Editing an antibody Fv against molybdopterin converting factor subunit 1

The target is bacterial molybdopterin converting factor subunit 1: MKTVTIRYFAVLRERRGLAVEQKTTSCETVRELVDTLIAEHRLGLPSALIRVAIDHEFVDPADPLQEGSELVLIPPVAGG

The starting Fv, with its heavy (HC) and light (LC) chains each numbered sequentially: VH: QVQLQESGPGLVKPSQTLSLTCSFSGFSVSTGFQEWGWIRQPSGKGLEWLAYIYNEEIPEYNPSLKSRLTISKDTSKNQVSLKITSVTAADTAVYFCARGLSGTFDYWGQGTLVTVSS VL: DIQMTQSTSSLSASVGDRVTITCRASQRVGNFLAWYQQKPGKAVKLLIYYANKLGSGVPSRFSGSGSGTDYTLTISSLQQEDFATYFCQQEYYNPPTFGQGTKLEIK

Structure prediction before any mutation:
Amino acid sequence: MKTVTIRYFAVLRERRGLAVEQKTTSCETVRELVDTLIAEHRLGLPSALIRVAIDHEFVDPADPLQEGSELVLIPPVAGG
Amino acid sequence: QVQLQESGPGLVKPSQTLSLTCSFSGFSVSTGFQEWGWIRQPSGKGLEWLAYIYNEEIPEYNPSLKSRLTISKDTSKNQVSLKITSVTAADTAVYFCARGLSGTFDYWGQGTLVTVSS
Amino acid sequence: DIQMTQSTSSLSASVGDRVTITCRASQRVGNFLAWYQQKPGKAVKLLIYYANKLGSGVPSRFSGSGSGTDYTLTISSLQQEDFATYFCQQEYYNPPTFGQGTKLEIK
Repeated sequence: MKTVTIRYFAVLRERRGLAVEQKTTSCETVRELVDTLIAEHRLGLPSALIRVAIDHEFVDPADPLQEGSELVLIPPVAGG
Repeated sequence: QVQLQESGPGLVKPSQTLSLTCSFSGFSVSTGFQEWGWIRQPSGKGLEWLAYIYNEEIPEYNPSLKSRLTISKDTSKNQVSLKITSVTAADTAVYFCARGLSGTFDYWGQGTLVTVSS
Repeated sequence: DIQMTQSTSSLSASVGDRVTITCRASQRVGNFLAWYQQKPGKAVKLLIYYANKLGSGVPSRFSGSGSGTDYTLTISSLQQEDFATYFCQQEYYNPPTFGQGTKLEIK
């Protein structure tokens, strides 16, 4: 089990109702975590449209999920 | 050595548009994910968050001020700008730019005073 | 908007004192609470994030505690350079909001 911090922006923040939360999870990859969050919170976007950043760098969805990491979930640009 | 520097007009007349620019050095505003924000502090008062911009193009605004604010980024100049329309004396404050790290502001500028007066 | 209340606006202390500054949120904000130090004419400095984690380069005499709605910043042995104004900030709800500040002055 890992504890991570998840930060939501834009439409993801609106649909989740929170800007940030901590989650304890058994997920092994970034993609697995994002899929879980979409399903649990009905975020309404496929994971392929959500980019993830850790420590100011975009990461590969296949990257391992690390204890204590902070994941920033970035939806597509709104408008236009 | 990350540095942020605000630039503003000093004095603005009521009803005009206030324009502010934040210039960065020590990192590029276009590398990776970053969020950049503006916070203000009226004299002798607390801090008020105004806006972020993140992922280069996604603005977020304080709902109480949203209709008067525009935040934008110029990647080629390493600059973030804020405009506030229809200013009044209530907009007199020290304006800070800051870098966000996932909702916390870990680097701040020194601030620039803007006075709204006839 | 979530109101952040620092009930003490000004506090006097001497070098070497243990100082505690408090902050209360109008709703639960969990551990998503930061503390900042502000000195006139200087850039604001992040001291504490996630309620109890030290910011980069922050001396270990600073510590944060609390969860839910009630939070404290503690300076275990006050130094001359610690005389400043201290603000809390919540980041759990949008918009992020700040306390009104507690000014720490030399007795």

All structures and binding outcomes here are computational estimates, and none has been measured.

Does HC F33L improve predicted recognition of the target?

Result: Yes, it improves, and this variant becomes the reference, the design on which further edits are made. In CDR-H1, phenylalanine touches target F9, A53, H56, F58, V72 and I74. Leucine keeps only H56 and F58, including the backbone hydrogen bonds to H56. Meanwhile, HC Y52 reaches target F9, HC Y54 reaches target V72, and HC E57 pairs with target R51. The smaller side chain may let CDR-H2 settle closer.

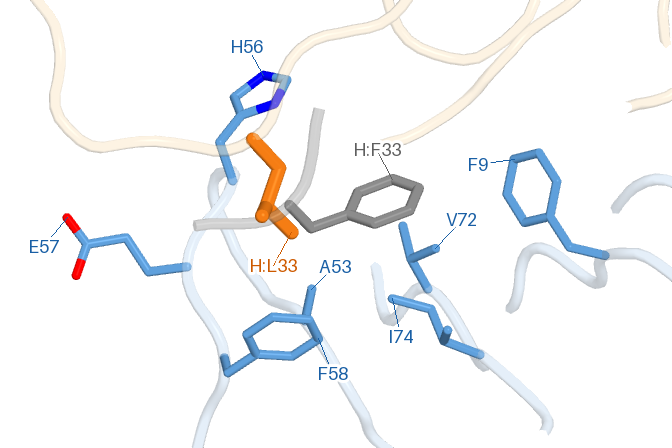
HC F33L, with the old side chain gray, the new one orange, and target residues including F9, H56 and F58 blue. In every panel, a dashed line is a polar contact in that particular model; the discussion ignores those that don't recur across predictions.

Predicted gain, loss or no change from HC E57D?

Result: Loss. The CDR-H2 glutamate forms a salt bridge with target R51, whereas the aspartate variant cannot be placed reliably. The charge is the same, so the shorter reach may be responsible.

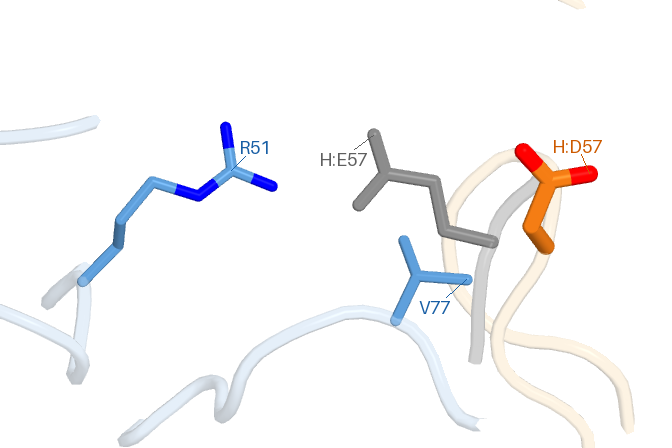
HC E57D beside target R51 and V77.

How does predicted affinity change with HC I58W?

Result: It falls. This CDR-H2 isoleucine rests against the hydrophobic target residues F9, I74 and V77. Tryptophan may be too bulky for that patch, although its modelled complex is too uncertain to show this.

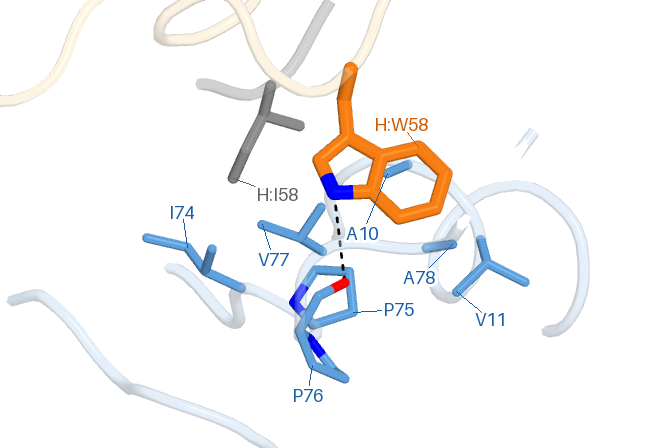
HC I58W near target I74, P75 and V77.

Does HC I58M hurt predicted binding?

Result: No, it is essentially unchanged, and the reference keeps isoleucine. Methionine trades the earlier patch for target P75. The contacts gained in the first step disappear, while HC L33 reaches target I74 and LC Y50 hydrogen-bonds to target R7. These shifts appear to balance.

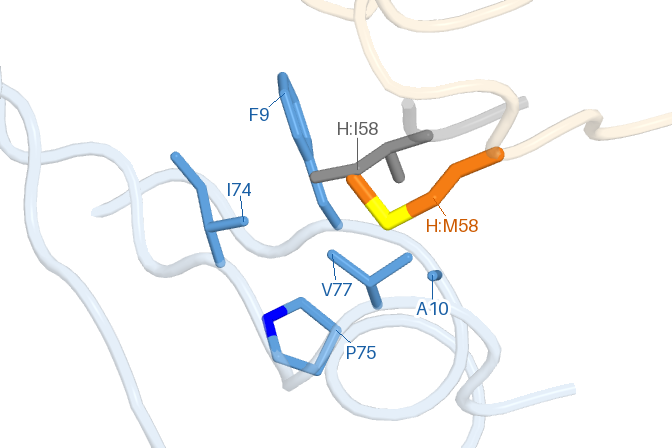
HC I58M among target F9, I74, P75 and V77.

If LC Y92W were made, would modelled binding suffer?

Result: Yes, it would. In CDR-L3, tyrosine lies against target L18, V20 and E21. Tryptophan keeps L18 and the backbone hydrogen bond with target A19 but loses V20 and E21, suggesting that the larger ring fits this stretch less well.

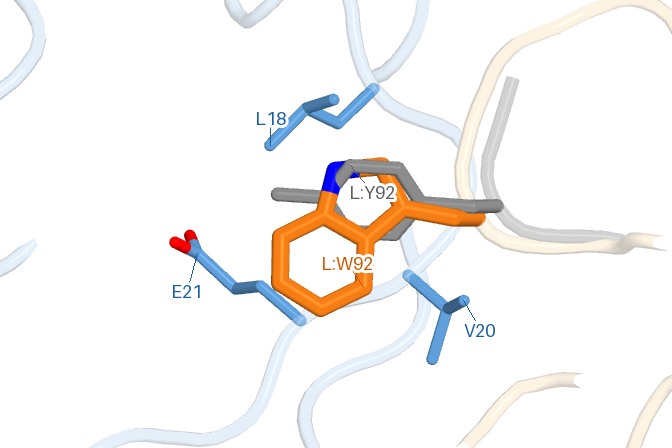
LC Y92W alongside target L18, V20 and E21.

Assume HC E60R is introduced. Is binding predicted to drop?

Result: Yes, sharply. This CDR-H2 glutamate accepts a hydrogen bond from the backbone of target A10 and forms a salt bridge with target R13. Arginine can fill neither role and would probably repel R13, though the variant yields no dependable structure.

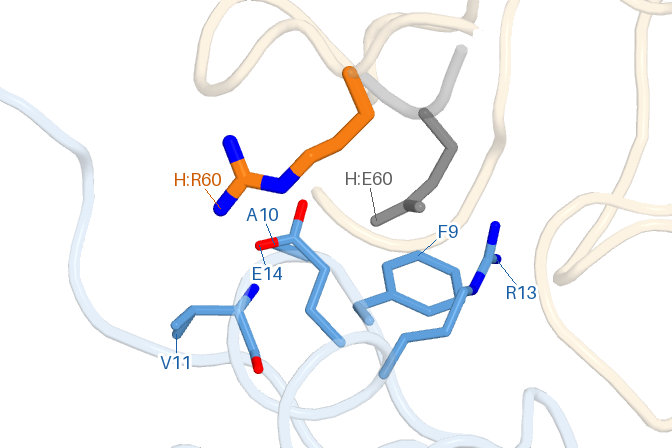
HC E60R near target F9, A10 and R13.

Does LC N94F confer better predicted recognition?

Result: Yes, far better, and the edit joins the reference. The CDR-L3 asparagine touches and hydrogen-bonds to target R13, while phenylalanine simply lies against it. An aromatic face suits arginine's flat, charged group, so a cation–π interaction is a plausible reason. The gain comes despite the loss of the HC E57 salt bridge to target R51 and of HC E60's packing against R13.

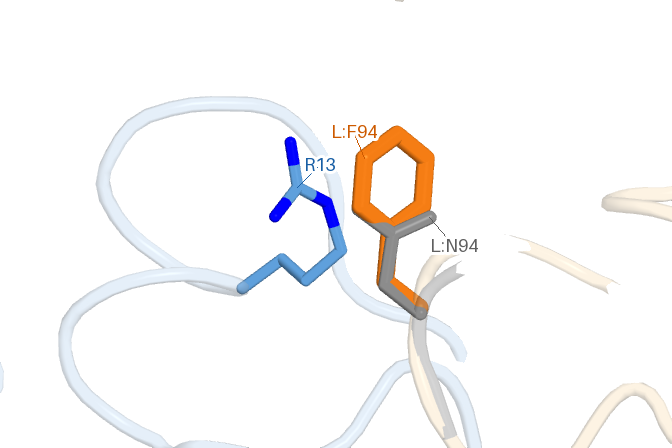
LC N94F next to target R13.

Gain, loss or no change in predicted binding from HC I58P + LC F32Y + LC Y93G?

Result: A large loss. In the reference, HC I58 meets target V77, LC F32 in CDR-L1 covers target T5 and V20 through Q22, and LC Y93 in CDR-L3 meets target L18. Proline restricts a backbone, glycine loosens one, and tyrosine adds a hydroxyl. The variant's position on the target is unresolved, and no single edit can be blamed.

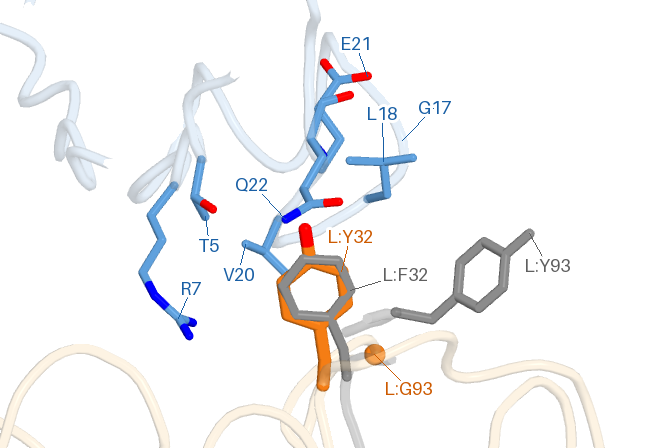
LC F32Y + LC Y93G with target T5, L18, V20 and Q22.

What happens to predicted affinity with LC E91D?

Result: It falls. The CDR-L3 glutamate rests on target V20, but the shorter aspartate only grazes A19 and V20. LC Y92 also loses target E21, while HC E57 regains its salt bridge with target R51. These mixed changes do not clearly explain the decline.

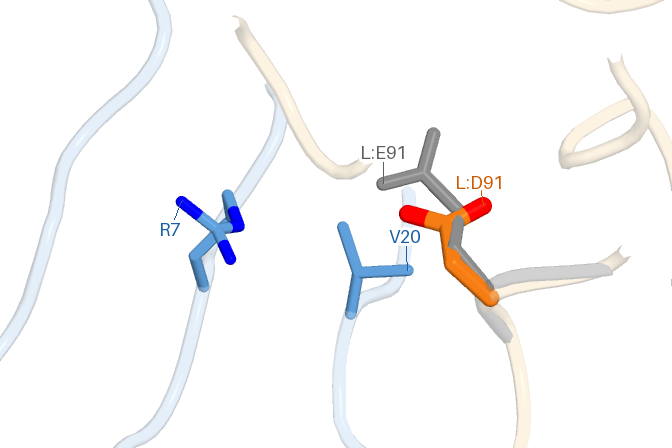
LC E91D near target R7 and V20.

Does HC E60Y hurt computed binding?

Result: Yes, badly. Tyrosine replaces the carboxylate that engages target R13 and the A10 backbone, and no trustworthy arrangement emerges. An aromatic ring serves well beside R13 at LC 94, but apparently cannot stand in for this acid.

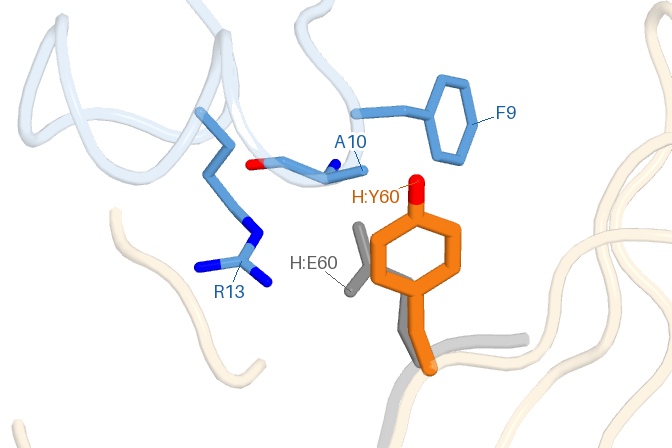
HC E60Y, overlaid on the reference pose, with target F9, A10 and R13.

If LC Y93V were made, would predicted binding suffer?

Result: No, it would hold about steady, and tyrosine stays in the reference. Valine only brushes target L18, where tyrosine makes fuller contact, and HC S102 in CDR-H3 gains a backbone hydrogen bond to target R7. Either the ring contributes little or the new bond compensates.

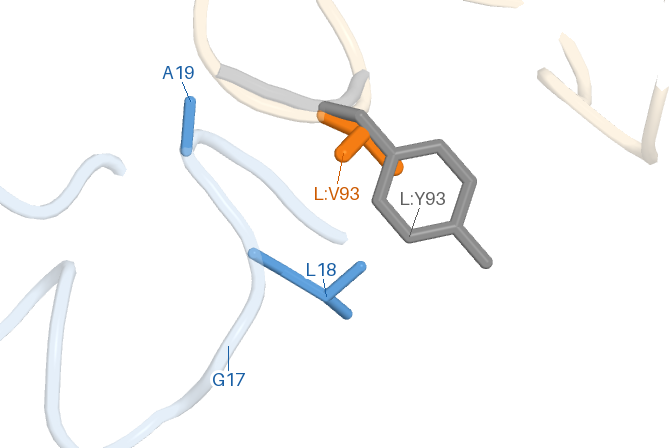
LC Y93V beside target G17, L18 and A19.

Assume HC L33S is introduced. Is binding expected to drop?

Result: Yes, steeply. Serine keeps the backbone bonds to target H56 and adds a hydrogen bond of its own, but loses target F58. LC Y92 also loses target E21. New contacts from HC N55, E57 and S102 to target F58, R51 and R7, respectively, do not rescue it. Since both leucine and phenylalanine fare better, this position seems to need a hydrophobic side chain.

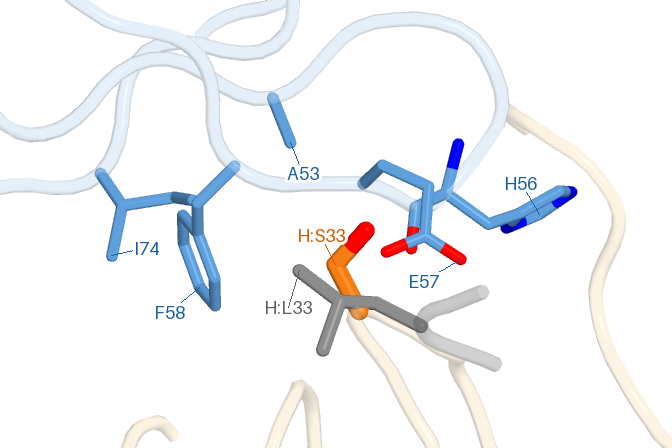
HC L33S near target H56, E57 and F58.

Does HC E60V improve modelled recognition?

Result: No, it worsens greatly. Valine has no polar group to offer target R13 or the A10 backbone, and how this variant would sit is unclear. Basic, aromatic and aliphatic replacements all fare poorly here, which points to the missing carboxylate as the shared cause.

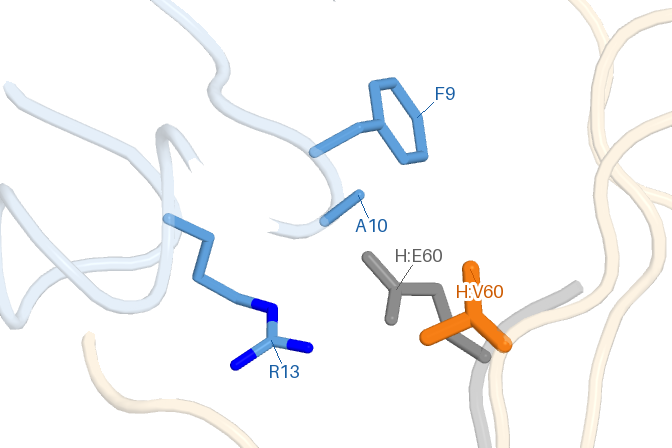
HC E60V, overlaid on the reference pose, with target F9, A10 and R13.

Predicted gain, loss or no change from HC Q34H + LC E91Y + LC Y92M?

Result: Gain, and all three edits enter the reference. In CDR-H1, histidine settles against target H56, which glutamine hardly reaches. LC Y91 only skims target A19 and V20. LC M92 gives up tyrosine's packing but keeps the backbone bond with target A19 and adds one with V20.

Elsewhere, HC E57 regains target R51, HC I58 leaves target V77, and LC Y50 moves its hydrogen bond from target E70 to Q22. Closer packing at H56 and better backbone pairing may both help, but this step isolates neither.

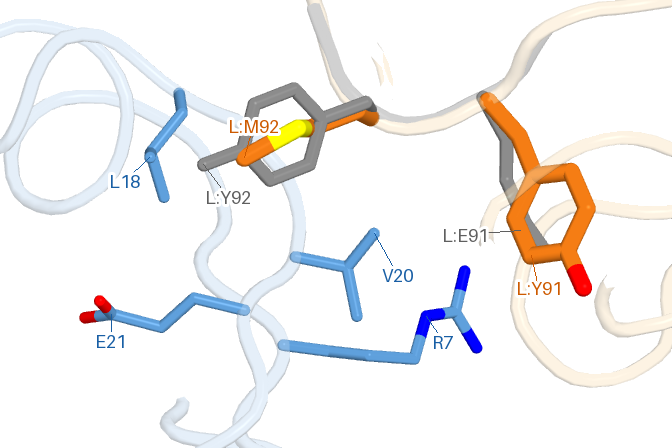
LC E91Y + LC Y92M with target R7, L18, V20 and E21.

How does predicted affinity respond to HC S102I + LC Y93V + LC F94P?

Result: It falls a long way. Isoleucine removes the hydroxyl that bonds to target E70, valine replaces the ring on target L18, and proline removes the ring on target R13. LC Y93V alone is roughly neutral in an earlier reference, so suspicion falls on the other two edits. The complex is too uncertain to say more.

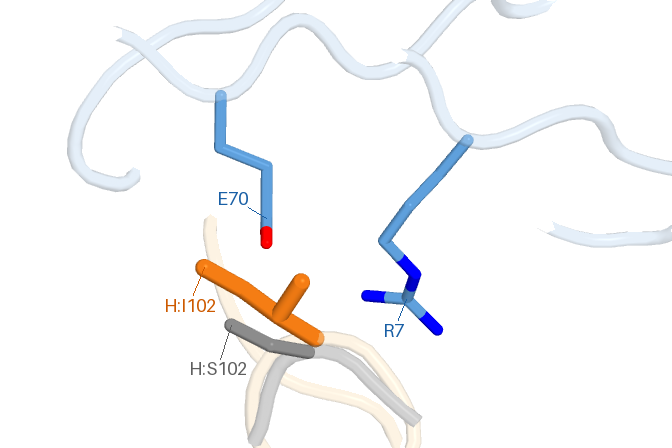
HC S102I, overlaid on the reference pose, with target R7 and E70.

Does HC Y54D hurt predicted binding?

Result: Yes, severely. This CDR-H2 tyrosine covers F9, V72 and I74 on the target's strands. No reliable placement is found with aspartate, probably because a short, charged side chain cannot cover that nonpolar surface and is costly to bury.

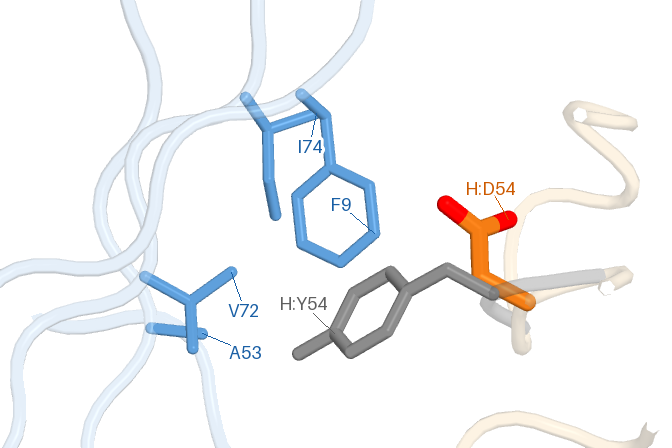
HC Y54D, overlaid on the reference pose, with target F9, V72 and I74.

The best design overall carries HC F33L + HC Q34H + LC E91Y + LC Y92M + LC N94F and is predicted to bind far better than the start: VH: QVQLQESGPGLVKPSQTLSLTCSFSGFSVSTGLHEWGWIRQPSGKGLEWLAYIYNEEIPEYNPSLKSRLTISKDTSKNQVSLKITSVTAADTAVYFCARGLSGTFDYWGQGTLVTVSS VL: DIQMTQSTSSLSASVGDRVTITCRASQRVGNFLAWYQQKPGKAVKLLIYYANKLGSGVPSRFSGSGSGTDYTLTISSLQQEDFATYFCQQYMYFPPTFGQGTKLEIK

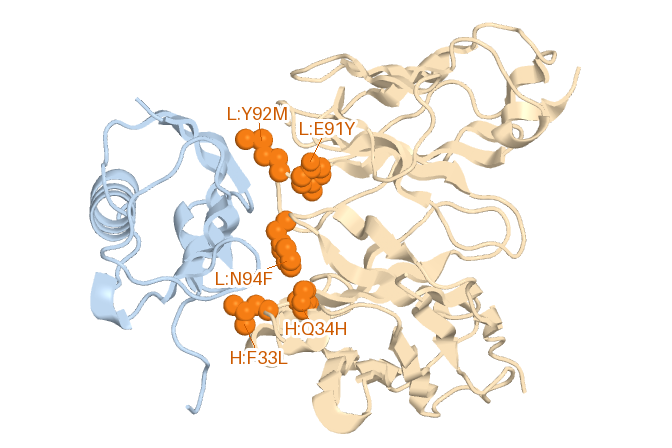
The final complex, with the target pale blue, the binder pale orange and side chains that differ from the start as orange spheres.

What, then, does this target want? Around target R13, the predictions favor glutamate at HC 60, which also bonds to the target's A10 backbone, and phenylalanine at LC 94. Over the hydrophobic surface of target F9, V72 and I74, they favor tyrosine at HC 54 and a medium-sized nonpolar residue at HC 58, with HC Y52 alongside. At target H56 and F58, leucine is the best residue tried at HC 33, and near target R51, glutamate outranks aspartate at HC 57.

The final interface, which is confidently modelled, also pairs HC E35 with target R7, HC S102 with target E70, and LC F32 with target T5, V20 and E21, though no step tests these alone. HC H34, LC Y91 and LC M92 are favored as a set, and LC 93 tolerates valine.

The predictions argue against replacing the acid at HC 60, putting small polar residues at HC 33 or HC 54, using tryptophan at HC 58 or LC 92, and placing aspartate at LC 91.